Target, 3799_t:CDS:1 from Glomeromycetes: MNDQISDSNSKPFPVTTRQSARVINGDHTEVLVLGFIDKILVIISQYGSIGSLIYATLEKSPAPLALSPTTASTPLLGIYPTLYQLYVNEIAQLIRNENQGEQRGVVVGLALKERAENEGTLGNTEVFENAMEMIKECKVW

Starting nanobody, numbered sequentially like the target: EVQLVESGGGLVQAGESLRLSCAASGSIFSYHIAGWYRQPPGKQREGVAAIYSVGIPEYAESVKGRFAISKANAKNTVYLQMNSLRPEDTAVYYCKVSYLFESYWGQGTQVTVSS

Co-folded model of the target and the binder:
């Protein structure tokens, strides 16, 4: 009776998947994190699609040499504005800080609504802070 | 651990300026976002300005062009320069710093703008 011993061995899908969803300032926001053998995929979307894709390496210890953390990254698809660079850097730093032995590269998918600034809100800041919390809830590393 | 101390609030007349300071103990240079929020009398707390670790600021539309957020890395301090103050800017102003996956709030400082 060994068919209950290894749930991961009996699954047809070889990928750990975590997801979370919130409404942030009226916008439905989804986070999906997939743990492949050689990559971690982190998707943050407000459009129900992937949008831009950026590859980031988890290089050892750039923090001791810099005032702000930086990450080597390569845009694979779509646009890569400065706000998206912030997401990629912070996600890579989060993973590195929580698991320094993590060897997988990270692919970040970003599809964020362009915000006309709303009165009384820091719209980009609120999305960023909520997204980082959601990614923390979905860690696969 | 981060401890935040705001200062610089007070009573001023419309059109005058104030500069708020938020001094952080510990690693403000490793924060991801630092910002200022305010709670007007009888209203919910609202965002005013934020500055990302890479130096990019974001402002609420109601303060854009009048307020400027900045940081002084050598002093572990975030500033909010508030120019051309209006009575509707009257509020308790709070500093917030996000570090990794934790957020820290200051105690708040009162800003009162009389007509």
């Amino acid at each position: 009776m060994n068919d209950q011993i290894s749930d991961s061995n009996s699954k047809p899908f070889p990928v750990t998947t975590r997801q979370s969803a919130r409404v942030i300032n009226g916008d439905h926001t989804e986070v999906l994190v997939l743990g492949f053998i050689d990559k971690i995929l982190v998707i943050i979307s407000q459009y129900g699609s992937i949008g831009s894709l950026i590859y980031a390496t988890l290089e050892k210890s750039p923090a001791p040499l810099a005032l702000s953390p930086t990450t080597a990254s390569t845009p694979l698809l779509g646009i890569y504005p400065t706000l998206y660079q912030l997401y990629v850097n912070e996600i890579a730093q989060l993973i590195r800080n929580e698991n320094q032995g993590e060897q997988r590269g990270v692919v970040v998918g970003l599809a964020l609504k362009e915000r006309a600034e709303n009165e009384g809100t820091l719209g980009n800041t609120e999305v960023f802070e909520n997204a980082m919390e959601m990614i923390k809830e979905c860690k696969v590393w | 651990e981060v401890q935040l101390v705001e200062s610089g609030g007070g009573l001023v007349q419309a059109g005058e300026s104030l500069r708020l300071s938020c001094a952080a103990s510990g690693s403000i240079f490793s924060y991801h976002i630092a910002g200022w929020y305010r709670q007007p009398p009888g209203k919910q707390r609202e965002g005013v300005a934020a500055i990302y670790s890479v130096g990019i600021p974001e402002y609420a539309e109601s303060v854009k062009g009048r307020f400027a957020i900045s940081k002084a890395n050598a002093k572990n301090t975030v500033y909010l320069q508030m120019n051309s103050l209006r009575p509707e800017d009257t509020a308790v102003y709070y500093c917030k710093v996000s570090y990794l996956f934790e957020s820290y709030w200051g105690q708040g400082t009162q800003v009162t703008v009389s007509s």

All structures here were computed rather than measured, so every effect on binding is a prediction.

## Trial 1: Positions 53, 56 and 59

Changing S to L at position 53, I to L at position 56 and Y to R at position 59, all in CDR2, was predicted to impair binding relative to the starting design. The binder's I56 had rested against target T82, while its S53 and Y59 only grazed the target. The variant could not be placed reliably, and no single mutation could be blamed.

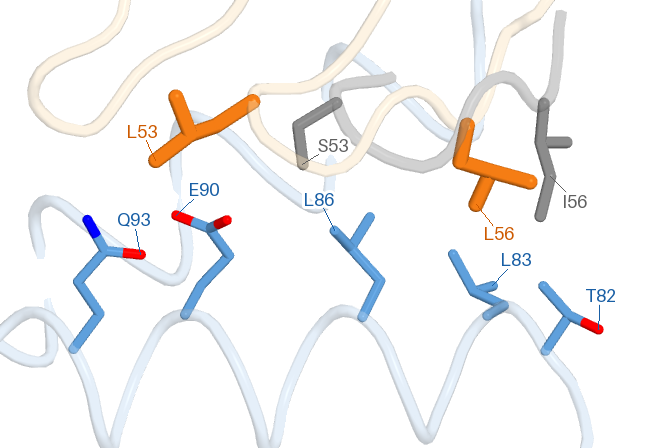
Binder mutations I56L and S53L near target T82, L86 and E90, with old side chains gray, new ones orange and target residues blue. Dashes in these pictures mark polar contacts in a single prediction; the text follows the consensus of the predictions, so the two can differ.

## Trial 2: Position 96

The variant with K to L at position 96, in CDR3, was modeled as likely to bind far less avidly than the current lead, still the starting design. The lysine had formed a salt bridge with target E129. Leucine has no charge to offer that carboxylate, which may explain why no convincing binding mode emerged.

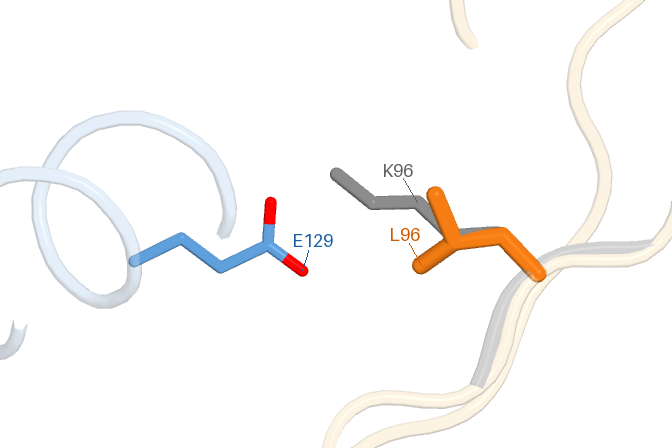
Binder mutation K96L beside target E129, overlaid on the earlier pose.

## Trial 3: Positions 52, 53 and 56

Together, Y to E at position 52, S to A at position 53 and I to L at position 56 were expected to weaken binding greatly. The binder's Y52 had leaned on target L86 and hydrogen-bonded to T125. A charge beside leucine was plausibly costly, but the complex was uncertain and the three effects could not be separated.

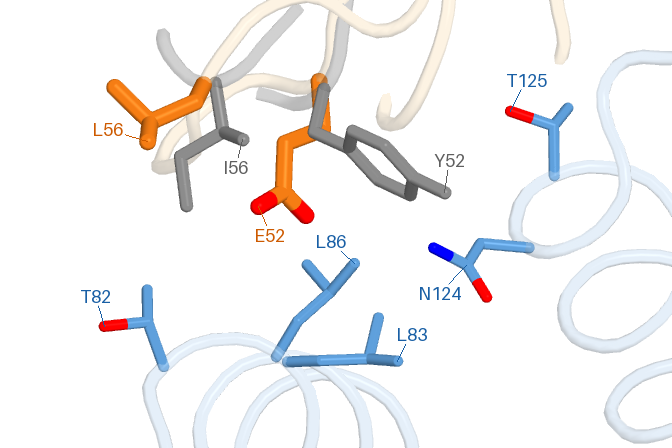
Binder mutations Y52E and I56L near target T82, L86 and T125, overlaid on the earlier pose.

## Trial 4: Position 58

With E to Y at position 58, the binder's affinity was predicted to fall. This CDR2 glutamate had lain against target L122 and N124, hydrogen-bonding to the backbone from G123 to T125 and to the T125 side chain. A bulky phenol presumably could not reproduce that network, and the variant had no dependable pose.

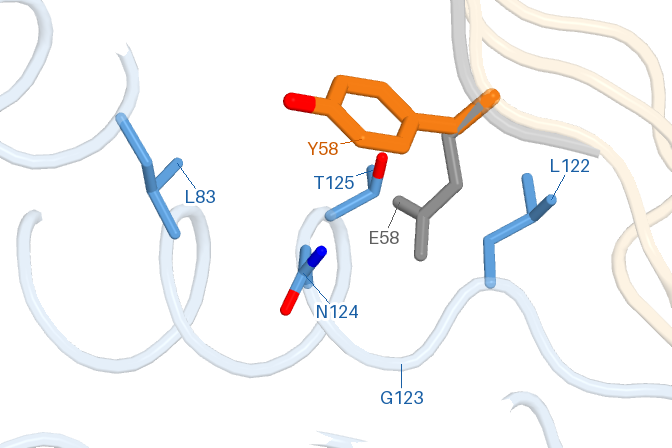
Binder mutation E58Y beside target L122 to T125, overlaid on the earlier pose.

## Trial 5: Position 32

H to Y at position 32, in CDR1, was predicted to improve binding. Tyrosine kept the histidine's contacts with target E90 and F128 but gave up its hydrogen bond to E90, while binder V54 gained contact with target L86. The larger ring may have fitted this partly nonpolar surface well enough to outweigh the lost bond. This variant became the current lead.

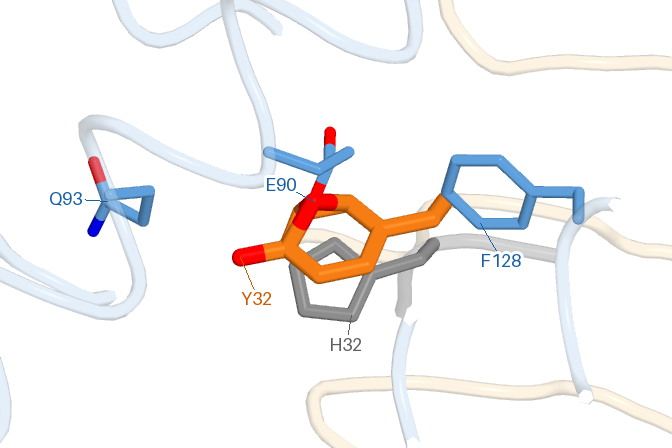
Binder mutation H32Y beside target E90, Q93 and F128.

## Trial 6: Position 52

The variant with Y to Q at position 52 was computed to bind much less avidly than the current lead. In that lead, the tyrosine lay against target L83, L86 and T125 and hydrogen-bonded to T125. Glutamine can form hydrogen bonds too, yet gave no trustworthy complex, suggesting that the ring mattered more.

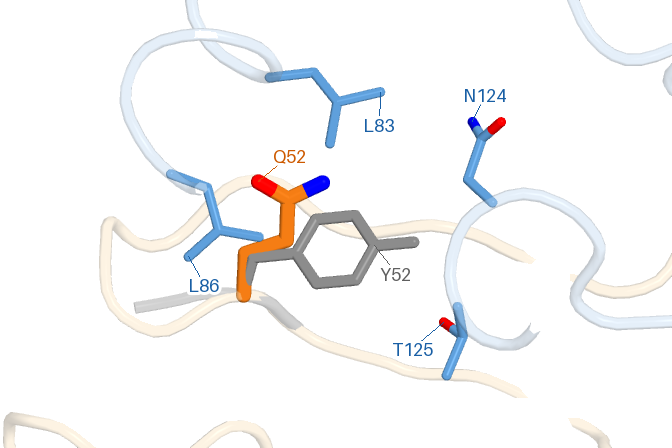
Binder mutation Y52Q near target L83, L86 and T125, overlaid on the earlier pose.

## Trial 7: Position 31

Y to E at position 31, in CDR1, was expected to weaken binding severely. The tyrosine had no persistent contact with the target, and the variant's placement was uncertain, so contacts did not explain the result.

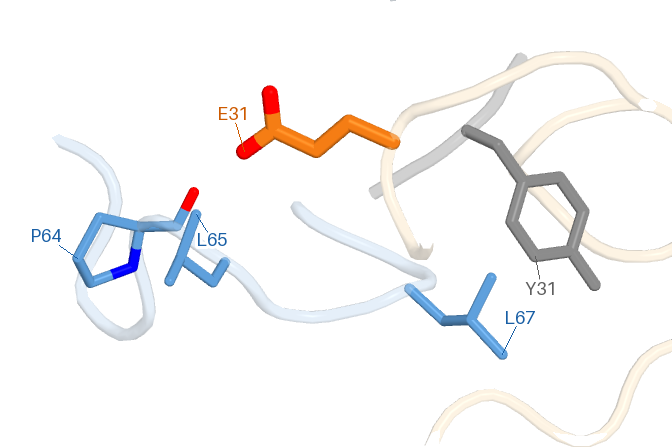
Binder mutation Y31E with target P64, L65 and L67.

## Trial 8: Position 52

Given Y to R at position 52, the binder was predicted to lose much of its affinity. Arginine replaced the ring beside target L83 and L86 with a flexible, charged side chain. No reliable pose remained, perhaps because those leucines could not compensate for burying a charge.

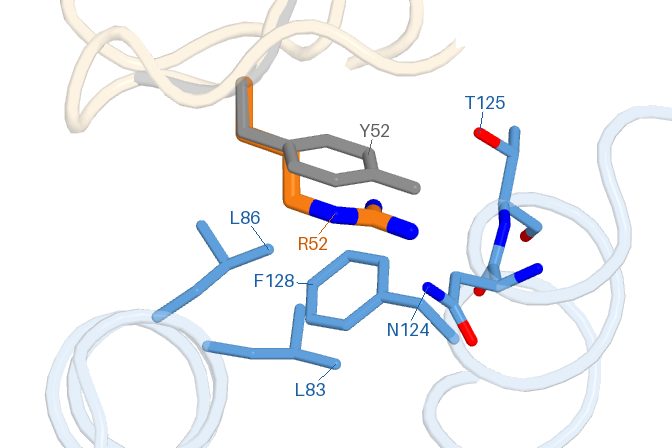
Binder mutation Y52R near target L83, L86, T125 and F128, overlaid on the earlier pose.

## Trial 9: Position 52

Y to H at position 52 impaired predicted binding, though less than glutamine or arginine had. Histidine still touched target L86 and hydrogen-bonded to the T125 side chain, but lost tyrosine's packing against L83 and T125 and its bond to the T125 backbone. Binder A50 gained contact with target T125. The smaller, more polar ring seemed only a partial substitute.

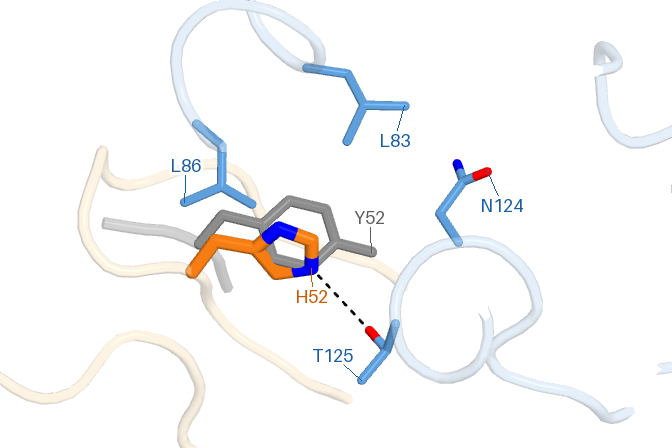
Binder mutation Y52H beside target L83, L86 and T125.

## Trial 10: Positions 33, 52 and 98

The variant combining I to A at position 33, Y to K at position 52 and S to A at position 98 was modeled as likely to bind far less avidly than the current lead. It shortened the side chain touching target T125 and F128, swapped the ring beside L83 and L86 for a charge, and removed a hydroxyl bonded to E129. Any of these could have left the complex so poorly defined.

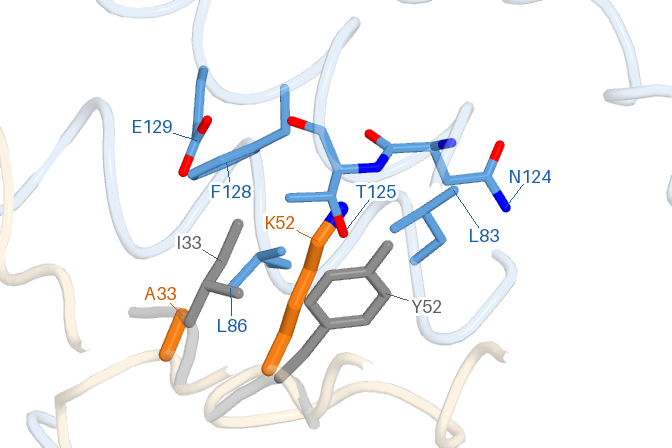
Binder mutations Y52K and I33A near target L86, T125, F128 and E129, overlaid on the earlier pose.

## Trial 11: Position 52

Y to F at position 52 was expected to improve binding greatly. Phenylalanine gave up the hydrogen bonds to target T125, but kept the packing against L83, L86 and T125 and added N124 and F128. Nearby, binder Y32 gained contact with target L86, and binder A50 with L122 and T125. Binder Y37 lost touch with target L122, and binder E58 lost its bond to the G123 backbone.

Taken with the other substitutions here, this suggested a pocket that favored a large, nonpolar ring. Burying a hydroxyl costs its interactions with water, and tyrosine's hydrogen bonds may not have repaid that cost. The current lead now carried Y32 and F52.

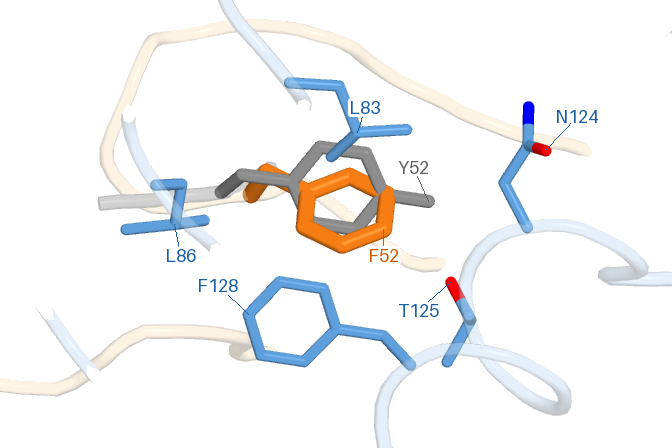
Binder mutation Y52F among target L83, L86, N124, T125 and F128.

## Trial 12: Position 33

With I to L at position 33, predicted affinity fell. Leucine kept the isoleucine's contacts with target T125 and E129 but lost F128, while binder F101 gained contact with target E90. Since the two side chains are isomers, the position of the branch apparently mattered for reaching F128.

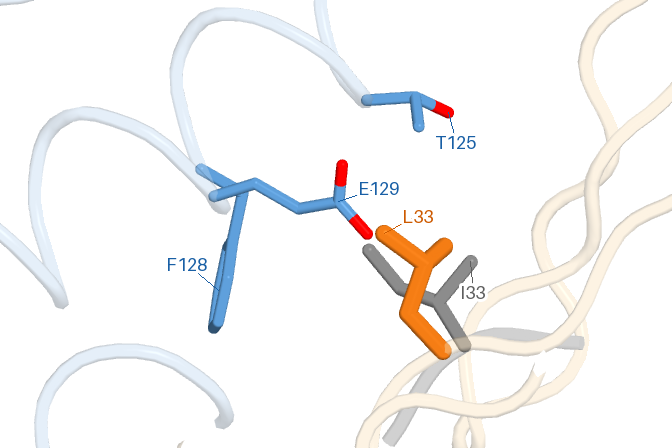
Binder mutation I33L beside target T125, F128 and E129.

## Trial 13: Positions 32, 98 and 101

Y to R at position 32, S to G at position 98 and F to Y at position 101 together were predicted to impair binding. Binder R32 kept contact with target E90 and F128 but lost L86 and M132, and G98 lacked serine's hydrogen bond to target E129. Binder Y101 still met target L94, while also reaching K136 and hydrogen-bonding to E98. Elsewhere, binder Y37 replaced A50 against target L122, and binder E58 regained its bond to G123. The losses appeared to outweigh the gains, though no mutation was tested alone.

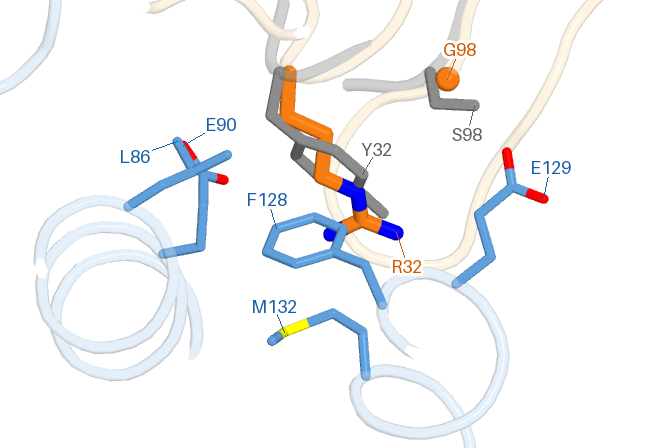
Binder mutations Y32R and S98G near target L86, E90, F128, E129 and M132.

## Trial 14: Position 53

The variant with S to V at position 53 was computed to bind much less avidly than the current lead. Serine had only brushed target L86, so lost contact hardly explained the absence of a credible pose. It may instead have helped shape CDR2, as every variant that replaced it fared worse.

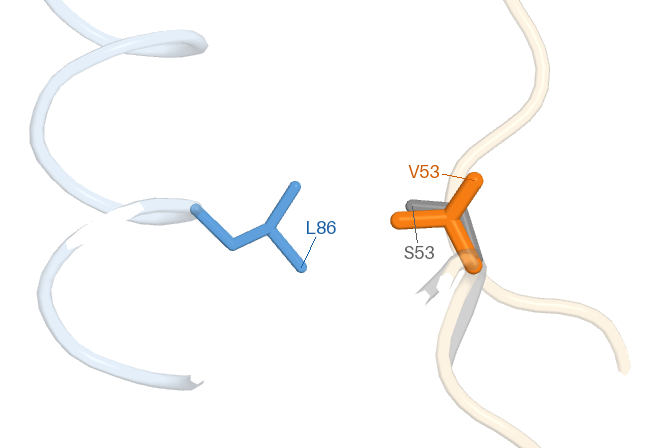
Binder mutation S53V near target L86, overlaid on the earlier pose.

## Trial 15: Position 50

A to I at position 50, in CDR2, was expected to weaken binding sharply. Alanine's methyl group already touched target L122 and T125, so isoleucine may have had too little room. The variant's pose was too uncertain to confirm this.

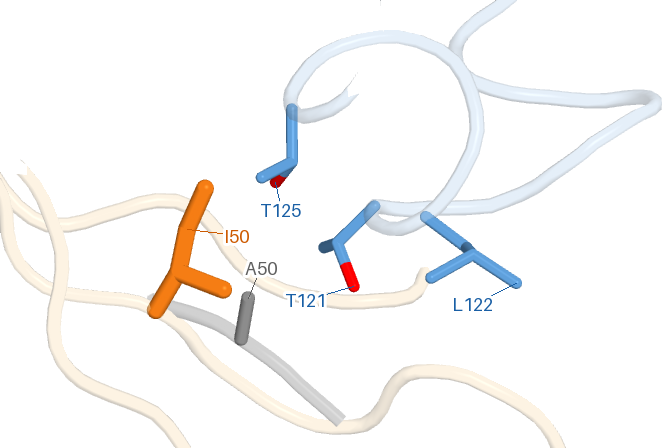
Binder mutation A50I near target T121, L122 and T125.

## Trial 16: Positions 99, 100 and 101

With Y to G at position 99, L to I at position 100 and F to Q at position 101, affinity was predicted to rise. In the binder's CDR3, Y99 had made no lasting contact, L100 had skimmed target Q93 and N97, and F101 had rested on L94. Now I100 lay against target E90, Q93 and L94, and both I100 and Q101 formed backbone hydrogen bonds with target K136, which G99 lightly touched.

Binder I56 also gained contact with target L83, and S98 packed against E129, while binder A50 lost target L122. Glycine's flexibility may have let the loop settle closer, but the credit belonged to the three mutations jointly, and all were kept.

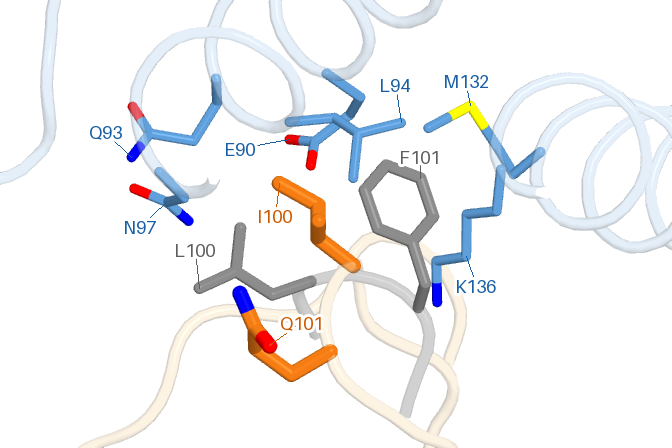
Binder mutations L100I and F101Q near target E90, Q93, L94 and K136.

## What the predictions favor

The best design overall carried Y32, F52, G99, I100 and Q101. It had a confidently modeled interface and was predicted to bind far better than the starting nanobody.

Final sequence: EVQLVESGGGLVQAGESLRLSCAASGSIFSYYIAGWYRQPPGKQREGVAAIFSVGIPEYAESVKGRFAISKANAKNTVYLQMNSLRPEDTAVYYCKVSGIQESYWGQGTQVTVSS

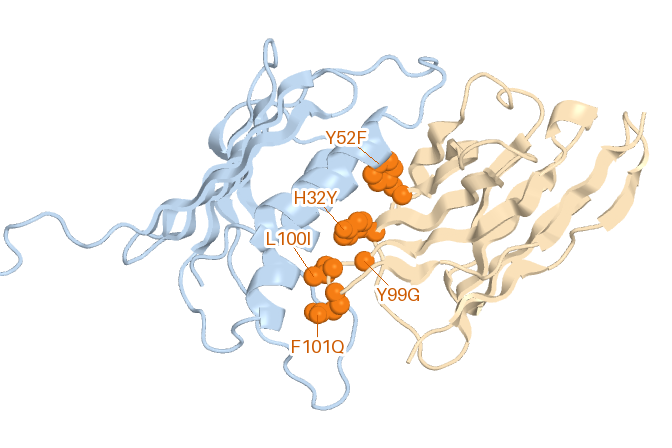
The final complex, with the target pale blue, the binder pale orange and side chains that differ from the start as orange spheres.

The predictions favored nonpolar packing on the helical patch around target L83, L86, T125 and F128. Phenylalanine served best at binder position 52, flanked by tyrosine at 32 and isoleucine at 33, with V54 and I56 extending the contact to target T82. In CDR3, I100 covered target L94, in a loop that made backbone hydrogen bonds with K136.

Polar side chains were favored where they had specific partners: binder E58 for target N124 and T125, and binder K96, accompanied by S98, for target E129. The changes to avoid were polar or charged replacements at binder position 52, added bulk at 50 or 53, leucine at 33, glutamate at 31, and loss of the charged groups at 58 and 96.